Redesigning a minibinder against the ARID domain of Arabidopsis high mobility group B protein 9

The chemical problem at this site was to cover a largely helical surface where aliphatic and aromatic side chains lie among polar and charged ones. Burying the first kind is generally favorable, while taking water from the second carries a cost. The surface belonged to the ARID domain of high mobility group B protein 9 from Arabidopsis thaliana, and the design was a 64-residue minibinder.

Target sequence: VKDSSVFWDTLRRFHSIMSTKFMIPVIGGKELDLHVLYVEVTRRGGYEKVVVEKKWREVGGVFRFSATTTSASFVLRKHYLNLLFHYEQVHL

Starting binder: NNPEEEAFFASASPFMRLMLRRMRRIFKASGGSKEVRAQLKDYLSEFMPDAEVEKAMAWVEAGQ

The two are predicted to dock like this:
């Protein structure tokens, strides 16, 4: 979903419907922009395609993490799986 | 249950079926609240064509 307000509203409502905890992750002292993460993954064909084509580093590069933020791609993949994967499967 | 509604449900992805089951439970717990029905329908309308929304809501309500 390209519209930011629609994304955030539907994501919050999705997690409420599913009775799952929804907390915005913090990486390197900054809140993770889940909308940017979702757009960058879905424009590449979704979670599974990003995994198969080994593009998690490419996705992570959009976020300009500091050099002291270790394992950013792994952390992003984990947060996507926890917060966005099921949303992606229902929405797409 | 209506065969068309069950066919719709069976053709849905596993994650869509899970969400629809949660919606049925929510609607039943509300006692069939018109406000809850409208909220669930509004949410589905963000993801589906209107014809699919109507089928999904019919399935959700059939568990009443």
């Amino acid at each position: 979903v390209k519209d930011s307000s629609v994304f955030w509203d539907t994501l919050r409502r999705f997690h409420s419907i599913m009775s799952t905890k929804f907390m915005i992750p913090v990486i390197g002292g900054k809140e993770l922009d889940l909308h940017v993460l979702y757009v960058e993954v879905t424009r590449r064909g979704g979670y599974e395609k990003v995994v198969v084509e080994k593009k998690w580093r490419e996705v992570g590069g959009v976020f300009r993490f500091s050099a002291t933020t270790t394992s950013a791609s792994f952390v992003l993949r984990k947060h996507y799986l926890n917060l966005l994967f099921h949303y992606e499967q229902v929405h797409l | 249950n209506n065969p068309e509604e069950e066919a719709f449900f069976a053709s849905a992805s596993p994650f869509m079926r899970l969400m629809l089951r949660r919606m049925r439970r929510i609607f039943k717990a509300s006692g069939g609240s018109k406000e809850v029905r409208a909220q669930l329908k509004d949410y589905l309308s963000e993801f589906m064509p209107d014809a699919e929304v109507e089928k999904a809501m019919a399935w959700v309500e059939a568990g009443q």

Every structure and outcome here reflects a computational model's view of the interface, and none was measured in a laboratory.

Binder helix 2 initially laid F15, M16, L18, M19, R22, M23 and I26 across a surface running from target F85 and V90 to target M18 and I17. Helix 3 brought Q39, D42, Y43, E46 and F47 to the region around target T10, R13 and H91. Each trial altered the best design so far, called the parent sequence. Residues below are the binder's unless marked as the target's.

1. Variant R22L+Q39E was predicted to be strongly affinity-lowering. In the parent sequence, R22 on helix 2 lay against target M18 and hydrogen-bonded to target S19 and the backbone of target I17. On helix 3, the backbone of Q39 hydrogen-bonded to target R13. The variant could not be placed reliably on the target. Leucine lacks arginine's reach and charge, a plausible cause, but the two substitutions were not separated.

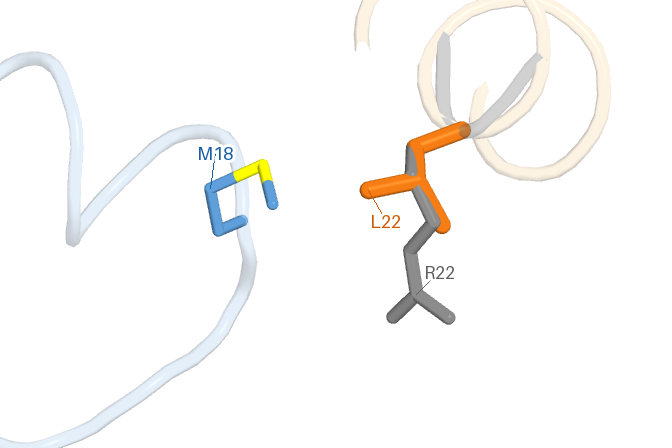
R22L near target M18, with the old binder laid onto the new pose, the old side chain gray, the new one orange and the target residue blue. These views use one predicted model apiece and draw its polar contacts as dashes; the discussion ignores those that don't recur across predictions.

2. Consider F15Y+I26Q, which left predicted binding about the same and was not kept. On helix 2, F15 had touched target F85, H86 and Q89, and tyrosine retained the latter two. I26 had rested on target I17, which glutamine only grazed. Either both substitutions mattered little or their effects offset each other.

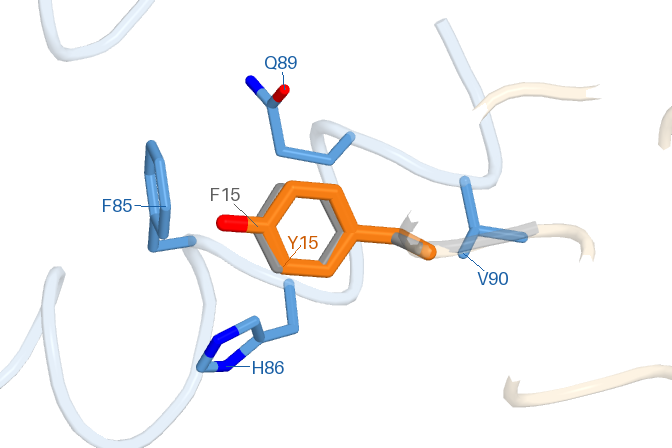
F15Y beside target F85, H86, Q89 and V90.

3. L18Y+F47I made the modelled binder neither appreciably tighter nor looser, so the parent sequence stayed. Y18 lay on target M18 as leucine had. On helix 3, I47 kept phenylalanine's contact with target H91 and added target V90. Meanwhile F15 exchanged target F85 and Q89 for target F14, M18 and V90, and Q39 lost its backbone hydrogen bond. The interface apparently accommodated an aliphatic residue at 47, with some rearrangement.

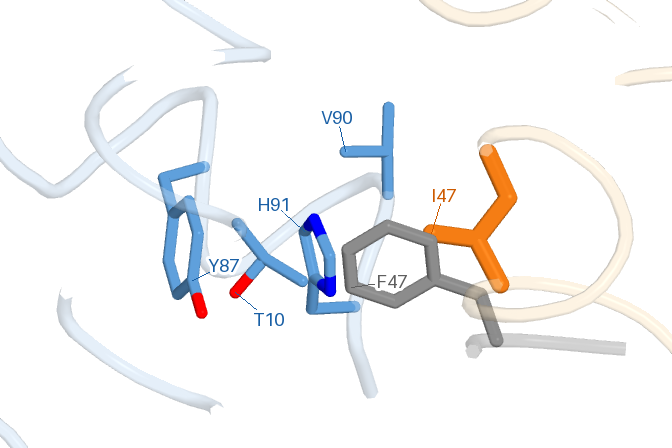
F47I with target T10, Y87, V90 and H91.

4. F15Y alone: predicted binding improved slightly, and this became the parent sequence. The ring again kept target H86 and Q89 while leaving target F85. A hydroxyl may suit those polar neighbors, although no new hydrogen bond appeared to explain the gain. Comparison with trial 2 suggested that I26Q had carried a small cost.

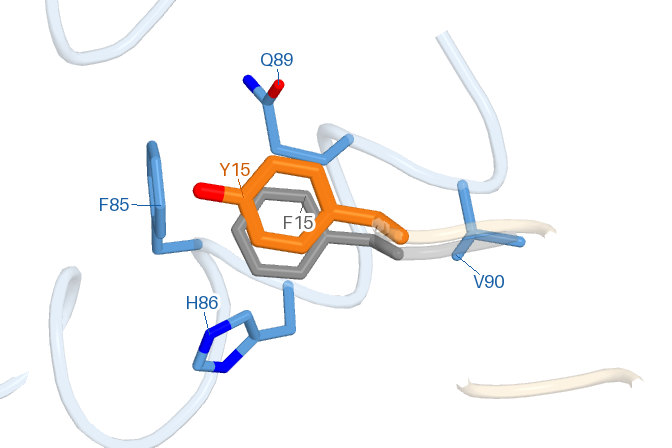
F15Y with target F85, H86, Q89 and V90.

5. Binding-wise, the M19Y variant was predicted to be severely impaired. M19 had extended from helix 2 into a hydrophobic cluster of target F14, M18 and V90, and with tyrosine no dependable complex emerged. This single substitution tied the loss to position 19. Methionine is slender and flexible, and a rigid ring with a polar tip probably could not fit the same space.

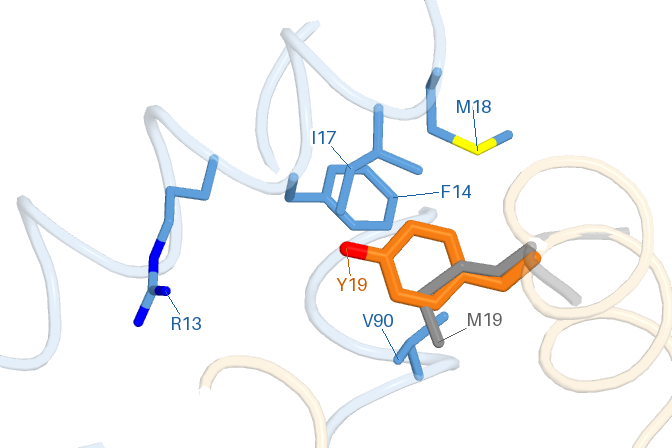
M19Y among target R13, F14, I17, M18 and V90.

6. On evaluation, A7E+F27W was expected to bind about as strongly as the parent sequence, and was set aside. Neither position 7 on helix 1 nor position 27 on helix 2 touched the target consistently, before or after. Y43 gained packing against target H91, without evident benefit. The new charge and bulk were presumably tolerated because they lay outside the contact surface.

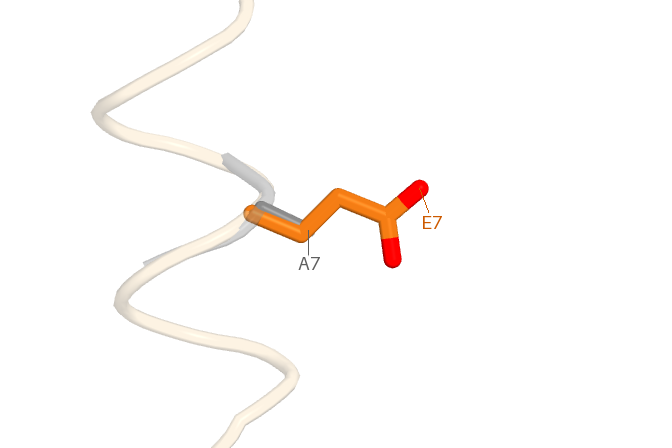
A7E, with no target residue close enough to be drawn.

7. Variant F47N was computed to lower affinity sharply. The phenylalanine had lain against target T10 and H91, whereas the asparagine variant had no trustworthy binding geometry. Since isoleucine had been tolerated in trial 3, the likelier problem was the loss of hydrophobic character rather than of the ring itself.

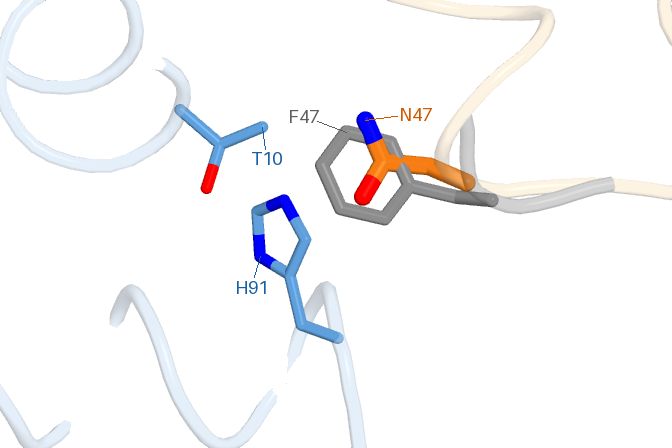
F47N beside target T10 and H91.

8. Next came M19W+D42W, which badly hurt predicted binding. It removed both the methionine lodged against target F14, M18 and V90 and the salt bridge from D42 on helix 3 to target R13. The resulting complex was too uncertain to read. After M19Y, a still larger ring at 19 was the natural suspect, though D42W may have contributed.

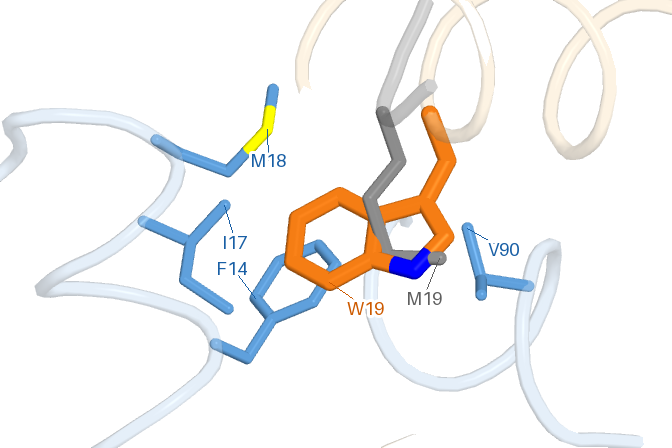
M19W among target F14, I17, M18 and V90.

9. D42W+Y43W made for a much looser binder in the prediction. Next to the D42 salt bridge, Y43 had spread over target T10, R13, F14 and I17 and hydrogen-bonded to target H91. No convincing arrangement replaced these contacts. Adjacent tryptophans may have crowded helix 3 against the target, and the tyrosine hydroxyl was gone too, but neither substitution could be blamed individually.

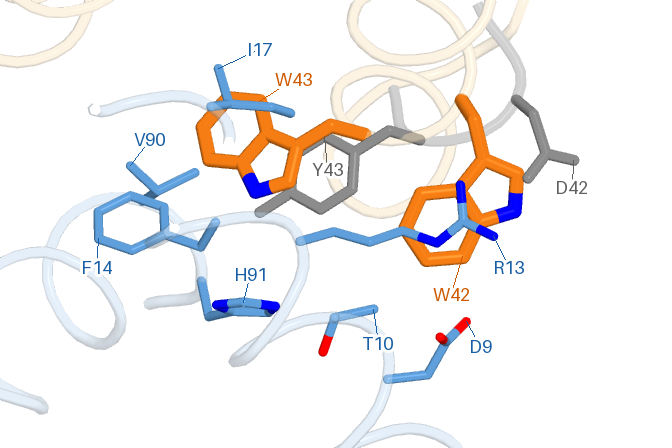
Y43W and D42W with target D9, T10, R13, F14, I17, V90 and H91.

10. R22L+Q39I: modelled binding deteriorated greatly against the parent sequence. R22 had engaged target I17, M18 and S19, and the Q39 backbone target R13, but the variant's placement was unreliable. Two very different residues at 39 had now given the same result alongside L22. Because a backbone hydrogen bond needs no particular side chain, suspicion fell mainly on R22L.

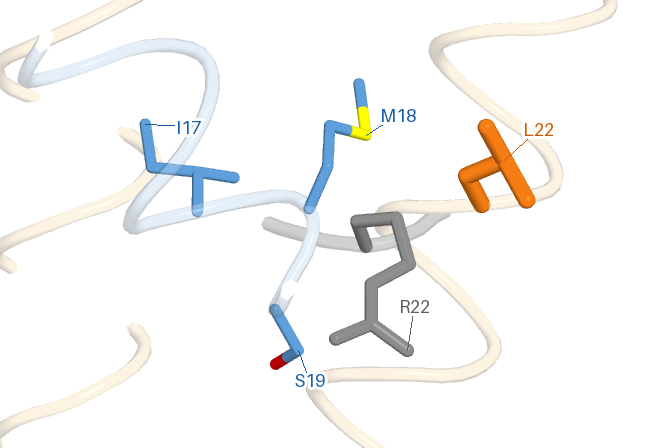
R22L beside target I17, M18 and S19.

11. In predicted binding, the D42K+E46Y variant was greatly improved, and it became the parent sequence. E46 on helix 3 had touched target T10, while tyrosine covered both target T10 and V6. Packing also appeared between M16 and target V90, and from M19 and Y43 to target H91. K42, however, replaced the salt bridge with a positive charge close to target R13, and the Q39 backbone bond disappeared. The broader packing plausibly outweighed an electrostatic penalty, although E46Y was not tested alone.

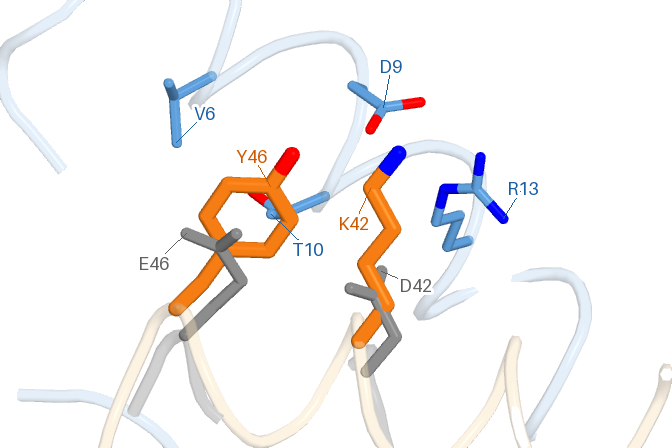
E46Y and D42K with target V6, D9, T10 and R13.

12. When evaluated, R22M+Y43F was expected to bind far more weakly than the parent sequence. M22 retained only target M18, giving up the hydrogen bonds and the packing on target I17. F43 still covered target T10, R13, F14 and I17, but lost both its hydrogen bond and its packing with target H91. Elsewhere M19 left target H91, M23 left target I17, and F47 traded target T10 for V90. Losing the arginine's charged head, the tyrosine's hydroxyl or both could have been responsible.

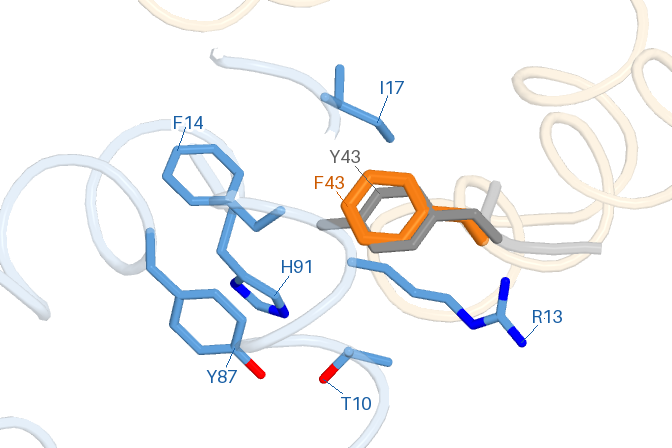
Y43F among target T10, R13, F14, I17, Y87 and H91.

13. Variant M16K+R22K was predicted to be roughly affinity-preserving, and was not carried forward. K16 on helix 2 only brushed target V90, where methionine had packed. K22 still lay along target I17 and M18 but made neither of arginine's hydrogen bonds. Those bonds therefore seemed dispensable here. What lysine shared with arginine, unlike leucine or methionine, was a long side chain ending in a positive charge.

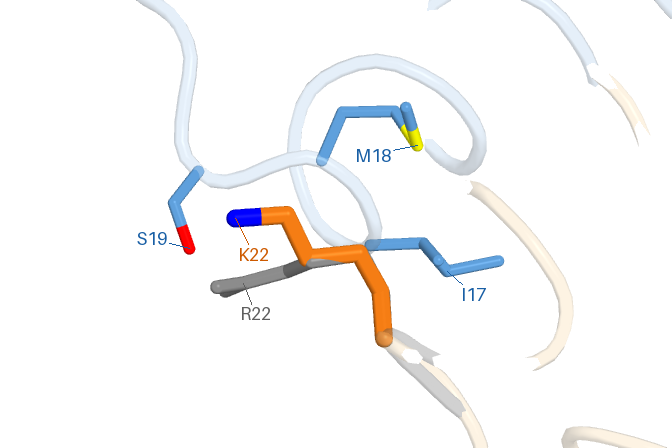
R22K beside target I17, M18 and S19.

14. Now take L18K+K42D, which helped predicted binding slightly and became the parent sequence. K18 kept leucine's contact with target M18, presumably through its methylene groups. Returning to D42 restored the salt bridge to target R13, and the Q39 backbone bond came back, although R22 lost its hydrogen bond to target S19. Replacing repulsion with attraction was the simplest explanation, but the share due to L18K remained unknown.

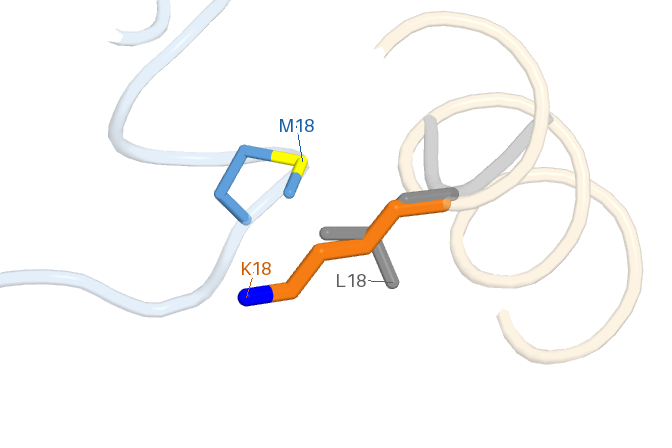
L18K next to target M18.

15. M19I+R22L made the modelled binder far looser than the parent sequence. M19 had contacted target F14, M18, V90 and H91, and R22 target I17 and M18. The variant yielded no credible docked structure. Branched isoleucine may have fitted poorly, but every design containing R22L had fared this badly, so the trial said little about M19I itself.

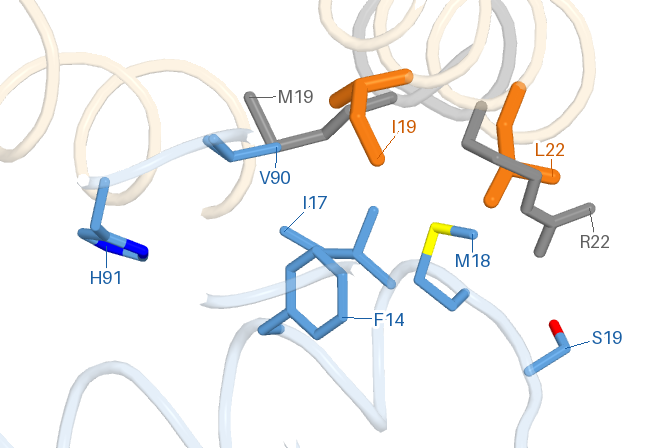
M19I and R22L with target F14, I17, M18, S19, V90 and H91.

16. R22K+Y46Q: computed binding deteriorated relative to the parent sequence. Lysine again kept the packing on target I17 and M18 without the backbone hydrogen bond. Q46 held target T10 and hydrogen-bonded to target D9, but gave up target V6. M16 also lost target V90, Y43 lost its packing on target H91, and F47 moved from target T10 to V90. Given the earlier tolerance of K22, the likelier reading was that a new hydrogen bond could not replace the aromatic surface at 46.

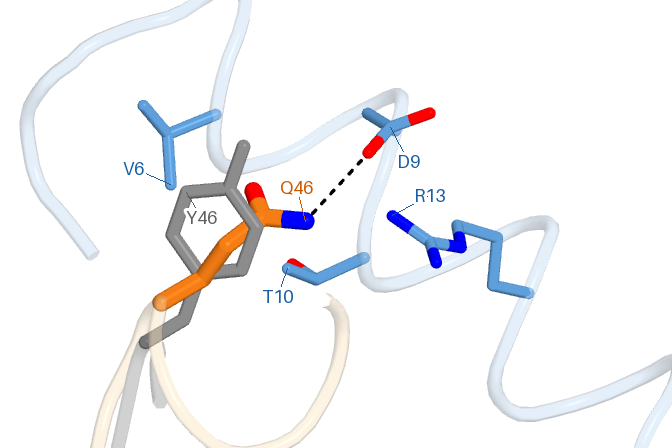
Y46Q with target V6, D9, T10 and R13.

17. As for binding, the D42W+F47S variant was predicted to be heavily impaired. D42 had paired with target R13, and F47 had nestled against target T10, Y87 and H91. The new contacts could not be assigned with confidence. A small polar residue at 47 echoed F47N, while D42W again came with another suspect substitution, leaving its own cost unresolved.

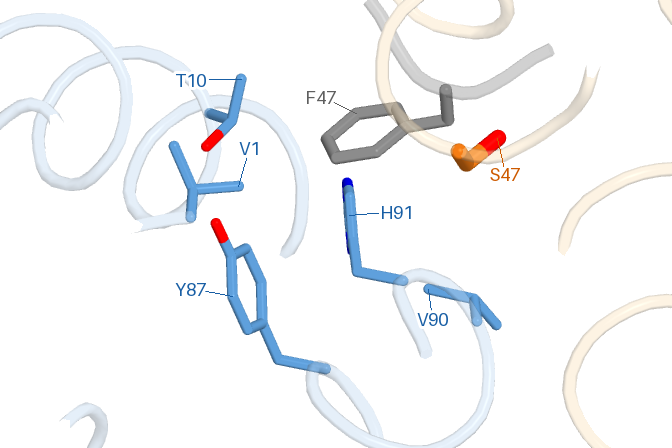
F47S with target V1, T10, Y87, V90 and H91.

18. On evaluation, M16K+F47V was expected to bind slightly more strongly than the parent sequence, and both substitutions were kept. K16 packed against target V90 as methionine had. V47 gave up target T10 and Y87, kept target H91 and gained target V90, much as isoleucine had done. Y43 added a hydrogen bond to the backbone of target T10. A compact hydrophobe may have let helix 3 settle better, though the gain belonged to the pair.

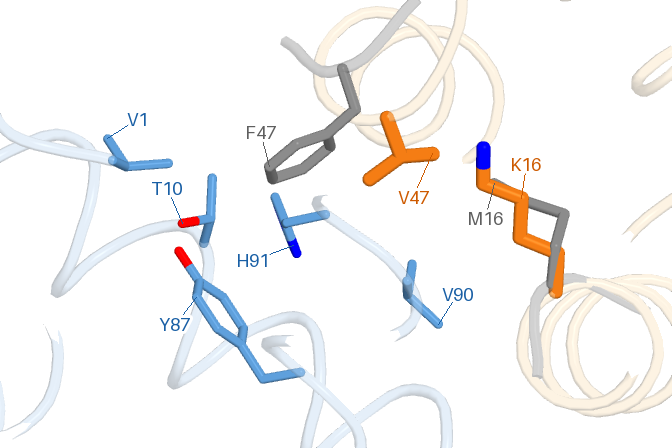
F47V and M16K with target V1, T10, Y87, V90 and H91.

The design from trial 18 was the best overall, carrying F15Y+M16K+L18K+E46Y+F47V, with position 42 back at its original aspartate. Its interface was modelled with confidence, and its predicted binding was far better than that of the starting binder.

Final binder: NNPEEEAFFASASPYKRKMLRRMRRIFKASGGSKEVRAQLKDYLSYVMPDAEVEKAMAWVEAGQ

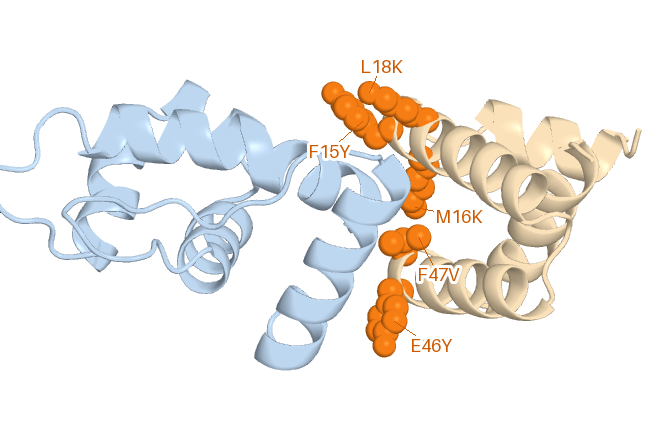
The final complex, with the target pale blue, the binder pale orange and side chains that differ from the start shown as orange spheres.

On helix 2, the predictions favored a flexible methionine at 19 against target M18 and V90, and a long, positively charged residue at 22 over target I17 and M18. Tyrosine was slightly preferred at 15, and hydrophobic M23 and I26 remained against target I17. Positions 16 and 18 accepted lysine.

On helix 3, the favored designs had tyrosine at 43, spanning target T10, R13, F14 and I17 and hydrogen-bonding to target H91. A second tyrosine at 46, reaching target V6, accompanied the largest gain. Position 47 called for a hydrophobic side chain, which could be as small as valine. Aspartate at 42 complemented target R13, although that salt bridge was not essential. The predictions argued against aromatic rings at 19 and small polar residues at 47 and, on the less direct evidence of paired substitutions, against uncharged hydrophobes at 22, tryptophan at 42, and replacing the tyrosine at either 43 or 46.